Mutating an antibody Fv against a Burkholderiales translational machinery protein

The target is a translational machinery protein from Burkholderiales, or possibly one domain of it. The antibody's site is mostly helical, with adjoining loop residues and a short stretch of strand.

Target sequence: MSLNNAVVWLDHVKAHVIHFDKDAAESESLKTHSTHPHPHVKHGDSHASEDDNTRFYNEIAATLKDSQQILVVGPAGEKTAFMKHLTANATAIADKVKAVETVDHPSDSQLLSFARQHFISAGGLQ

Starting antibody: VH: QVQLVQSGAEVKKPGSSVKVSCKASGGSINEYAVSWVRQAPGQGLEYLGWILDLIEFEKYNEKFKGRVTITADKSTSTAYMELSSLRSEDTAVYYCARGRQYVGGISGLEGYWGQGTMVTVSS VL: DVVMTQSPLSLPVTLGQPASISCRSSQSLVNQYGVTYLYWFQQRPGQSPRRLIYKVSNRDSGVPDRFSGSGSGTDFTLKISRVEAEDVGVYYCMQFLNASITFGQGTKLEIK

The predicted pose of the binder on its target:
């Protein structure tokens, strides 16, 4: 059975992706691929180069290619940067994003519960 | 139902700038894709650019290379298109369009369209 | 940059007869996910444009089933099975690959 709904939580170092329906869920974690530290400018800001962010966002997008409804969340600006990436480079996936919301560091259980409730309220959880 | 109402016709001299407004009545602007398209008299459609203000996305037609700027004002539910260094070939009807769906990969051209604004550039 | 070329540019048609409009892109409109970003718009005289067909062959809500889209890769066709008086106007193909927009030149459909 295909899990048609997805929620992506991301910050500047990692993403949590949960594929789910009303009964089942499967989760995965992805981490940024910073291969070169930014010793002068980068402490405390974005830790990845533009190329590293692009790889990270492409890896997240790949997990979403079969999703029919997507919720994108996170604590800070990375959800916006990810959406800019999808809109520019993967518009078919961007079409499936139903909301972009601020969510601060949830457990996987909290994230799943949030996402299920979101789509139930919108009348669309399968 | 959302209606897009554009500012009135303008007559401009070469070298000047024009700023056309597009107000969303009964809705918002910043959470939806907004496109600007123009049509010279007797000619086809030409894309200028589009934005999605909520995610800070913008994409412009390279032909205009820094002459066009599209912005949105959340507080007034109004989008703007500014075209600088006007030439006679910029004489056209300028249209705005706003999407129907909150955040999507669609440029807004599927949604609501403004009535058009005639901009005439002549000496 | 993607160039969109329509043919014919002028299309006189007898009421009730079929019409066919061709659109060719300078490069494939298929992205890495298999989605083809080809769209058709109609502009009736004195009106703003409206979308008819999205992603090659999907009709928008309220578009009559006499309109159909087909094609793949770089070659696309809009067909009207039986032309009606309300179909008079200019038809544009459009590409939306990688969030970039290009229109074809337009095809003016007239009743002869």
């Amino acid at each position: 059975m295909s899990l048609n709904n997805a929620v992506v939580w991301l910050d500047h170092v990692k993403a949590h992706v949960i594929h789910f329906d009303k009964d089942a869920a499967e989760s995965e974690s992805l981490k940024t691929h910073s291969t070169h530290p930014h010793p002068h400018v980068k402490h405390g800001d974005s830790h990845a180069s533009e190329d590293d962010n692009t790889r990270f966002y492409n890896e997240i997008a790949a997990t979403l290619k079969d999703s029919q409804q997507i919720l994108v969340v996170g604590p800070a600006g990375e959800k916006t940067a990810f959406m800019k990436h999808l809109t520019a480079n993967a518009t078919a996936i961007a079409d499936k994003v139903k909301a972009v919301e601020t969510v601060d560091h949830p457990s996987d259980s909290q994230l799943l519960s949030f996402a299920r409730q979101h789509f139930i309220s919108a009348g669309g959880l399968q | 139902q959302v209606q897009l109402v554009q500012s009135g016709a303008e007559v401009k001299k070469p070298g000047s700038s024009v700023k056309v407004s597009c107000k969303a009545s009964g809705g918002s602007i910043n959470e939806y894709a907004v496109s600007w398209v123009r049509q010279a008299p007797g000619q086809g459609l030409e894309y200028l650019g589009w934005i999605l203000d909520l995610i800070e996305f913008e994409k412009y037609n390279e032909k205009f290379k820094g002459r066009v700027t599209i912005t949105a004002d959340k507080s007034t539910s109004t989008a703007y298109m500014e075209l600088s260094s006007l030439r006679s070939e910029d004489t056209a009807v300028y249209y705005c369009a706003r999407g129907r769906q909150y955040v999507g990969g669609i440029s807004g051209l599927e949604g609501y369209w403004g009535q058009g604004t005639m901009v005439t550039v002549s000496s | 940059d993607v160039v969109m070329t329509q043919s014919p540019l002028s299309l006189p048609v007898t009421l009730g007869q079929p019409a066919s409009i061709s659109c060719r892109s300078s490069q494939s409109l298929v992205n890495q996910y298999g989605v083809t970003y080809l769209y058709w718009f109609q502009q009736r005289p004195g009106q703003s444009p409206r979308r008819l067909i999205y992603k090659v062959s999907n009709r928008d809500s309220g578009v009559p089933d006499r309109f159909s889209g087909s094609g793949s890769g770089t070659d696309f066709t809009l067909k009207i099975s039986r032309v009606e008086a309300e179909d008079v106007g200019v038809y544009y193909c459009m590409q939306f690959l990688n969030a970039s927009i290009t229109f074809g030149q337009g095809t003016k459909l007239e009743i002869k």

HC and LC mark the antibody's heavy and light chains, numbered sequentially along each. All structures and binding outcomes here are computed, and none has been tested by experiment.

Step 1. HC W50, in CDR-H2, rests against target T87. What does HC W50N do? Result: Computed binding goes down, and the starting design stays. The asparagine cannot be placed with confidence, so its contacts are uncertain. A small polar side chain probably cannot replace the broad ring covering target T87.

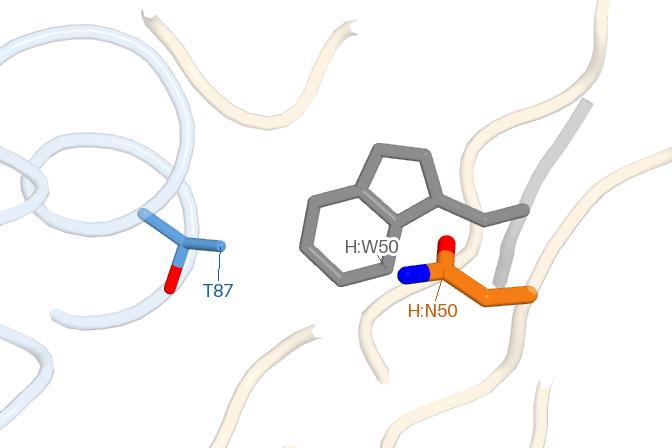
HC W50N beside target T87, with the old side chain gray, the new one orange and the target blue. Each close-up shows one of several predicted models, with close polar atoms joined by dashes; only those that persist from model to model count as bonds in the text.

Step 2. HC Y102, in CDR-H3, lies against target K98 and A99. How does HC Y102P fare? Result: The predicted gain is large, and the mutation is carried forward. Proline only grazes target V97 and K98, but HC V103 now meets target V97, HC E56 meets target T80, and LC Q32 hydrogen-bonds to the backbone of target N89. By restricting the loop's backbone, proline may help other residues settle.

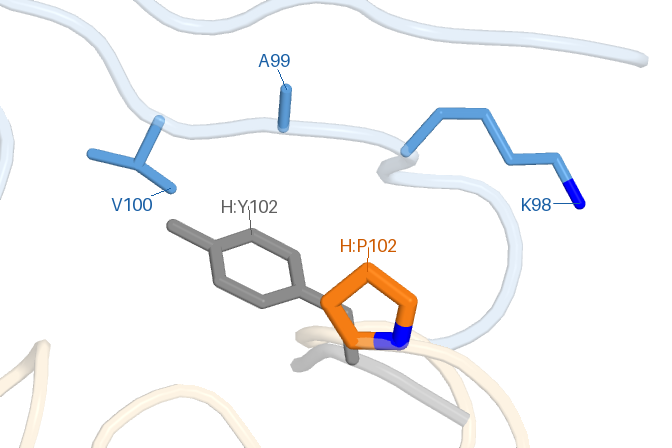
HC Y102P with target K98, A99 and V100.

Step 3. HC L54, in CDR-H2, brushes target T80 and V100. What follows from HC L54Y? Result: Computed binding falls sharply, so leucine stays. Tyrosine presses on target V100, and HC I55 gains contact with target T80 and K84, but the new HC E56 and LC Q32 contacts disappear. The larger ring may shift how the antibody sits.

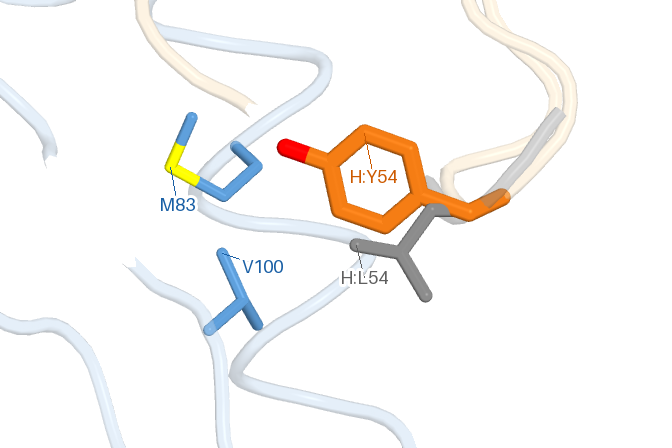
HC L54Y with target M83 and V100.

Step 4. LC A99, in CDR-L3, lightly contacts target T87, A88 and T91. What is the effect of LC A99N? Result: It is predicted to be deleterious and is dropped. Asparagine leans on target T87 and hydrogen-bonds to its backbone, so the contacts do not explain the loss. Stripping water from the amide may cost more than the bond returns.

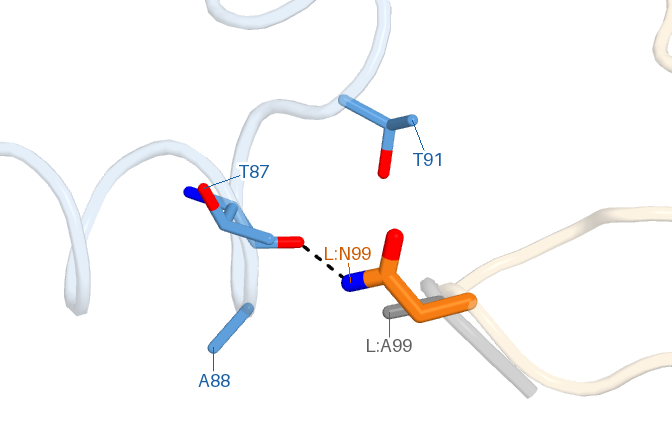
LC A99N near target T87, A88 and T91.

Step 5. HC G104, in CDR-H3, shares a backbone-to-backbone hydrogen bond with target V97. What happens with HC G104A? Result: There is a predicted loss, and glycine stays. Alanine skims target residues 94 to 97 without that bond, and LC Y33 loses contact with target A92. The close backbone approach probably depends on glycine's small size or flexibility.

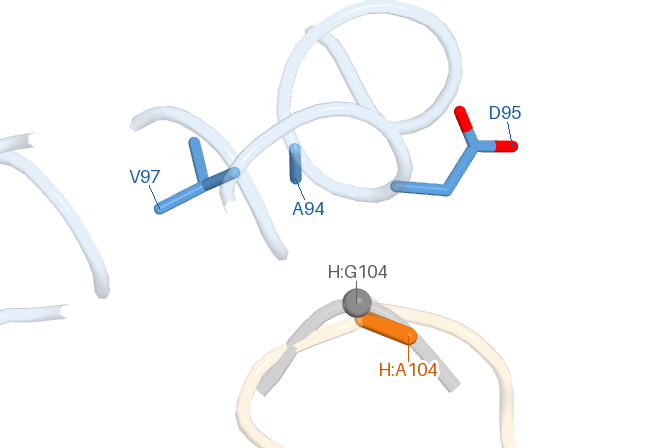
HC G104A with target A94, D95 and V97.

Step 6. HC I106, in CDR-H3, only just reaches target D95 in the best design so far. What does HC I106L change? Result: Computed binding is about the same, and isoleucine stays. Leucine makes the same faint contact, as might be expected from its similar size and chemistry.

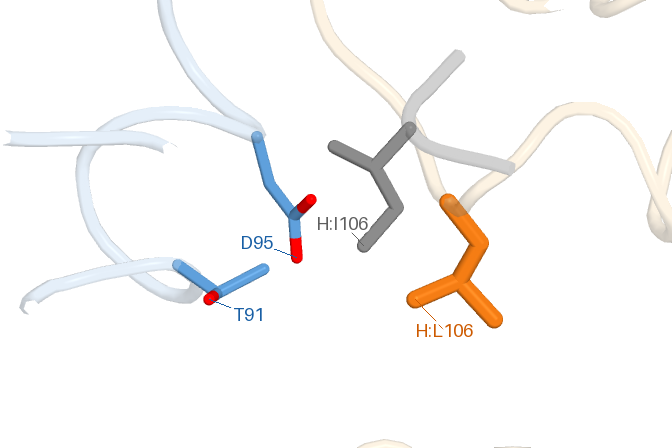
HC I106L near target T91 and D95.

Step 7. HC Q101, in CDR-H3, grazes target K98. How does HC Q101G compare? Result: Computed binding goes down, so glutamine is kept. Glycine makes no lasting target contact, and LC Y33 comes away from target K65 and A92. Added loop flexibility may unsettle the neighbouring light chain.

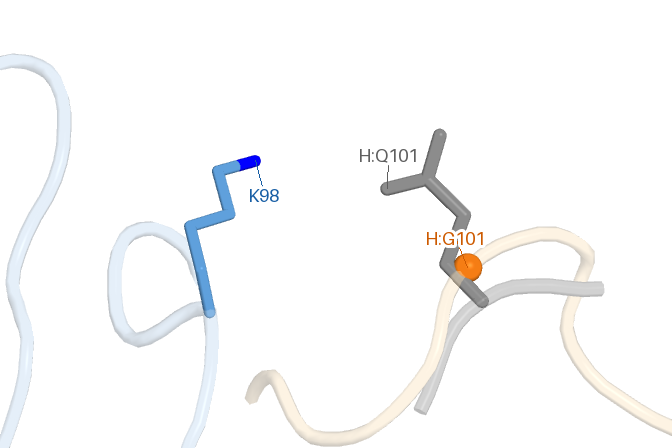
HC Q101G beside target K98.

Step 8. LC Y37, in CDR-L1, covers target T91 and A92 and hydrogen-bonds to the latter's backbone. What comes of LC Y37N? Result: The mutation brings a predicted loss and is set aside. Asparagine merely brushes target T91, and LC Y33 again loses target K65 and A92. Tyrosine's reach seems necessary to provide both packing and a hydrogen bond.

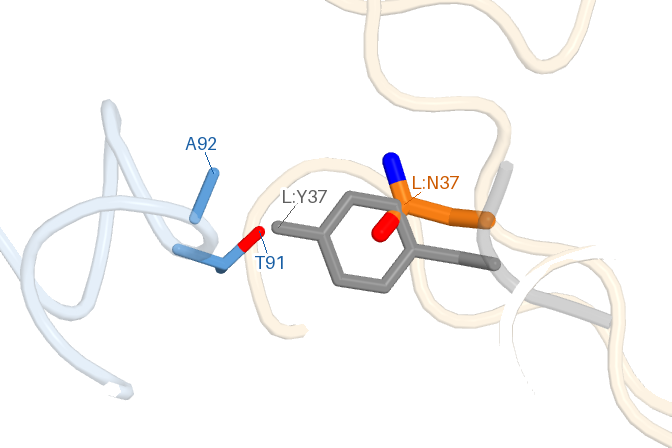
LC Y37N with target T91 and A92.

Step 9. HC E110, in CDR-H3, has no consistent contact with the target. What does HC E110L do? Result: Computed binding goes up, making this the best design so far. Leucine also stays clear of the target, but the backbones of HC G104, I106 and S107 now hydrogen-bond to target D95. The bonds from HC G104 to target V97 and LC Y37 to target A92 are lost. Swapping a charge for a hydrophobic group may reshape the loop around target D95.

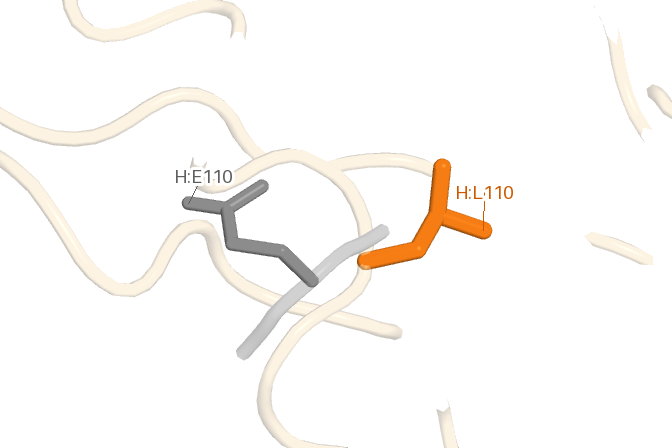
HC E110L, with no target residue close enough to draw.

Step 10. LC F96, in CDR-L3, sits against target T91. How does LC F96R fare? Result: It is predicted to be deleterious, so phenylalanine stays. Arginine forms a salt bridge with target D95, which gains packing from HC I106 but loses a hydrogen bond from HC S107 and packing from LC Y37. LC Y37 regains its bond to target A92. Since LC K55 is already placed to pair with the aspartate, another positive charge may not repay the lost ring.

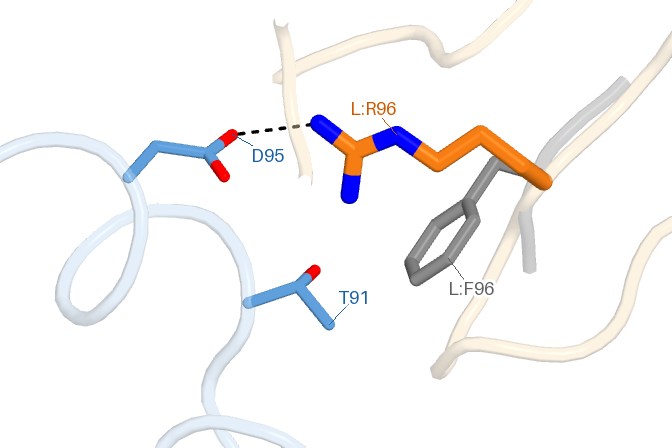
LC F96R with target T91 and D95.

Step 11. HC I106 now contacts target T91, and its backbone hydrogen-bonds to target D95. What happens with HC I106W? Result: There is a predicted gain, and the mutation is carried forward. Tryptophan spans target T87, T91, A94 and D95, keeps the existing bond and adds one to the backbone of target T91. HC G104 switches back to target V97, while HC G105 bonds to target D95 and HC S107 lets go. The broad ring and its NH likely offer what isoleucine and leucine cannot, though leucine was tried in an earlier background.

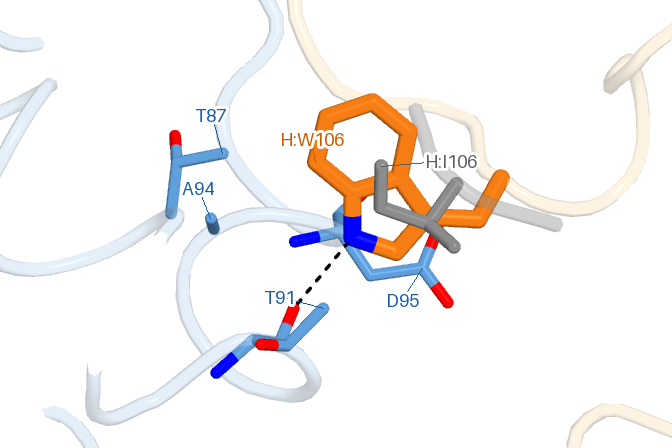
HC I106W with target T87, T91, A94 and D95.

Step 12. LC N98, in CDR-L3, skims target A88 and T91. What is the effect of LC N98D? Result: It is predicted to be neutral and is not kept. Aspartate makes the same light contacts, suggesting that this peripheral position tolerates a negative charge.

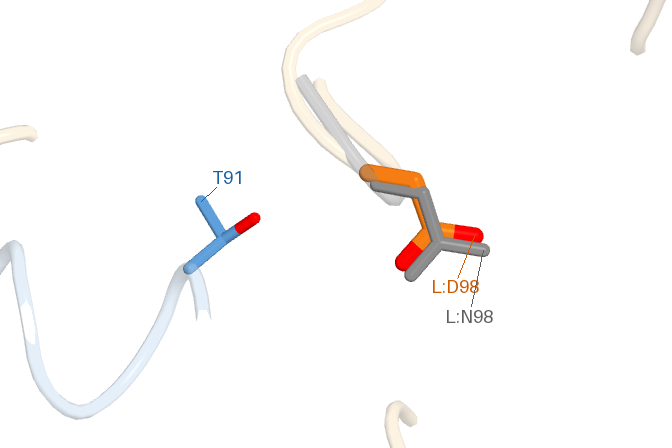
LC N98D near target T91.

Step 13. HC F57, in CDR-H2, lies across target K84, T87 and A88. What follows from HC F57N? Result: The predicted loss is large, and phenylalanine stays. Asparagine retains only target K84. Hydrogen bonds rearrange elsewhere, with HC W106 losing its bond to target T91. The ring probably anchors CDR-H2 across a turn of the target helix.

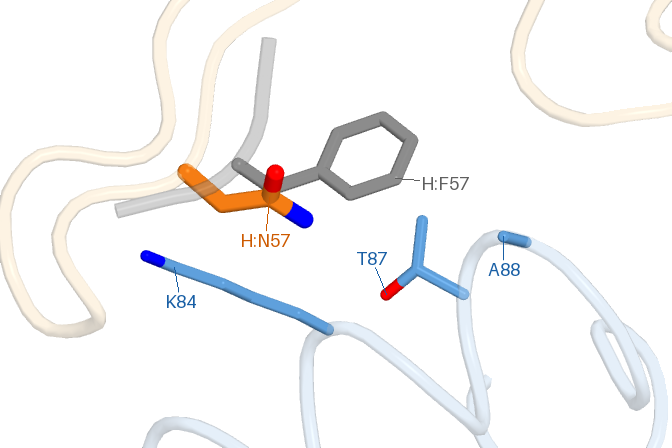
HC F57N with target K84, T87 and A88.

Step 14. LC Q32, in CDR-L1, hydrogen-bonds to the backbone of target N89. How does LC Q32L compare? Result: Computed binding is essentially unchanged, and glutamine stays. Leucine has no stable target contact. The lost bond may contribute little because water competes for it.

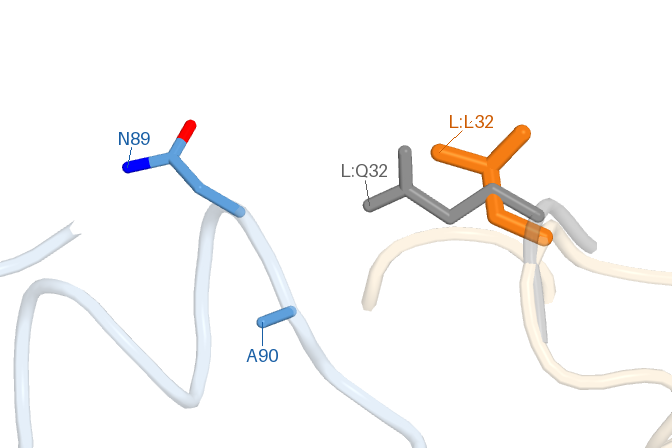
LC Q32L near target N89 and A90.

The best design overall comes from step 11. It carries HC Y102P, HC I106W and HC E110L, with a large predicted gain over the start and a confidently modelled interface.

Final antibody: VH: QVQLVQSGAEVKKPGSSVKVSCKASGGSINEYAVSWVRQAPGQGLEYLGWILDLIEFEKYNEKFKGRVTITADKSTSTAYMELSSLRSEDTAVYYCARGRQPVGGWSGLLGYWGQGTMVTVSS VL: DVVMTQSPLSLPVTLGQPASISCRSSQSLVNQYGVTYLYWFQQRPGQSPRRLIYKVSNRDSGVPDRFSGSGSGTDFTLKISRVEAEDVGVYYCMQFLNASITFGQGTKLEIK

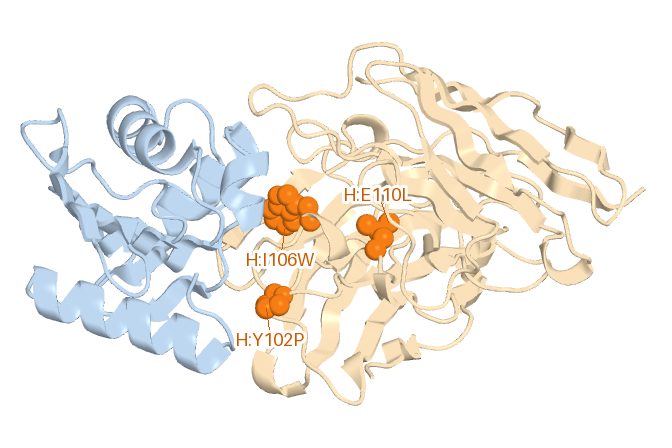
The final complex, with the target pale blue, the antibody pale orange and the mutated side chains as orange spheres.

What does this target want from a binder? The predictions favor aromatic side chains over its helical surface: HC W50, F57 and W106 around target T87, and LC Y33, Y37 and F96 around target T91 and A92. Target D95 is the polar focus, taking a salt bridge from LC K55 and hydrogen bonds from LC Y37 and the CDR-H3 backbone. In that loop, they favor glycine at HC 104, proline at HC 102 and leucine at HC 110, probably for the shape these allow.

The predictions disfavor replacing the contacting rings with asparagine or arginine, enlarging HC L54, HC G104 or LC A99, and putting glycine at HC 101. An added hydrogen bond or salt bridge does not by itself ensure better computed binding.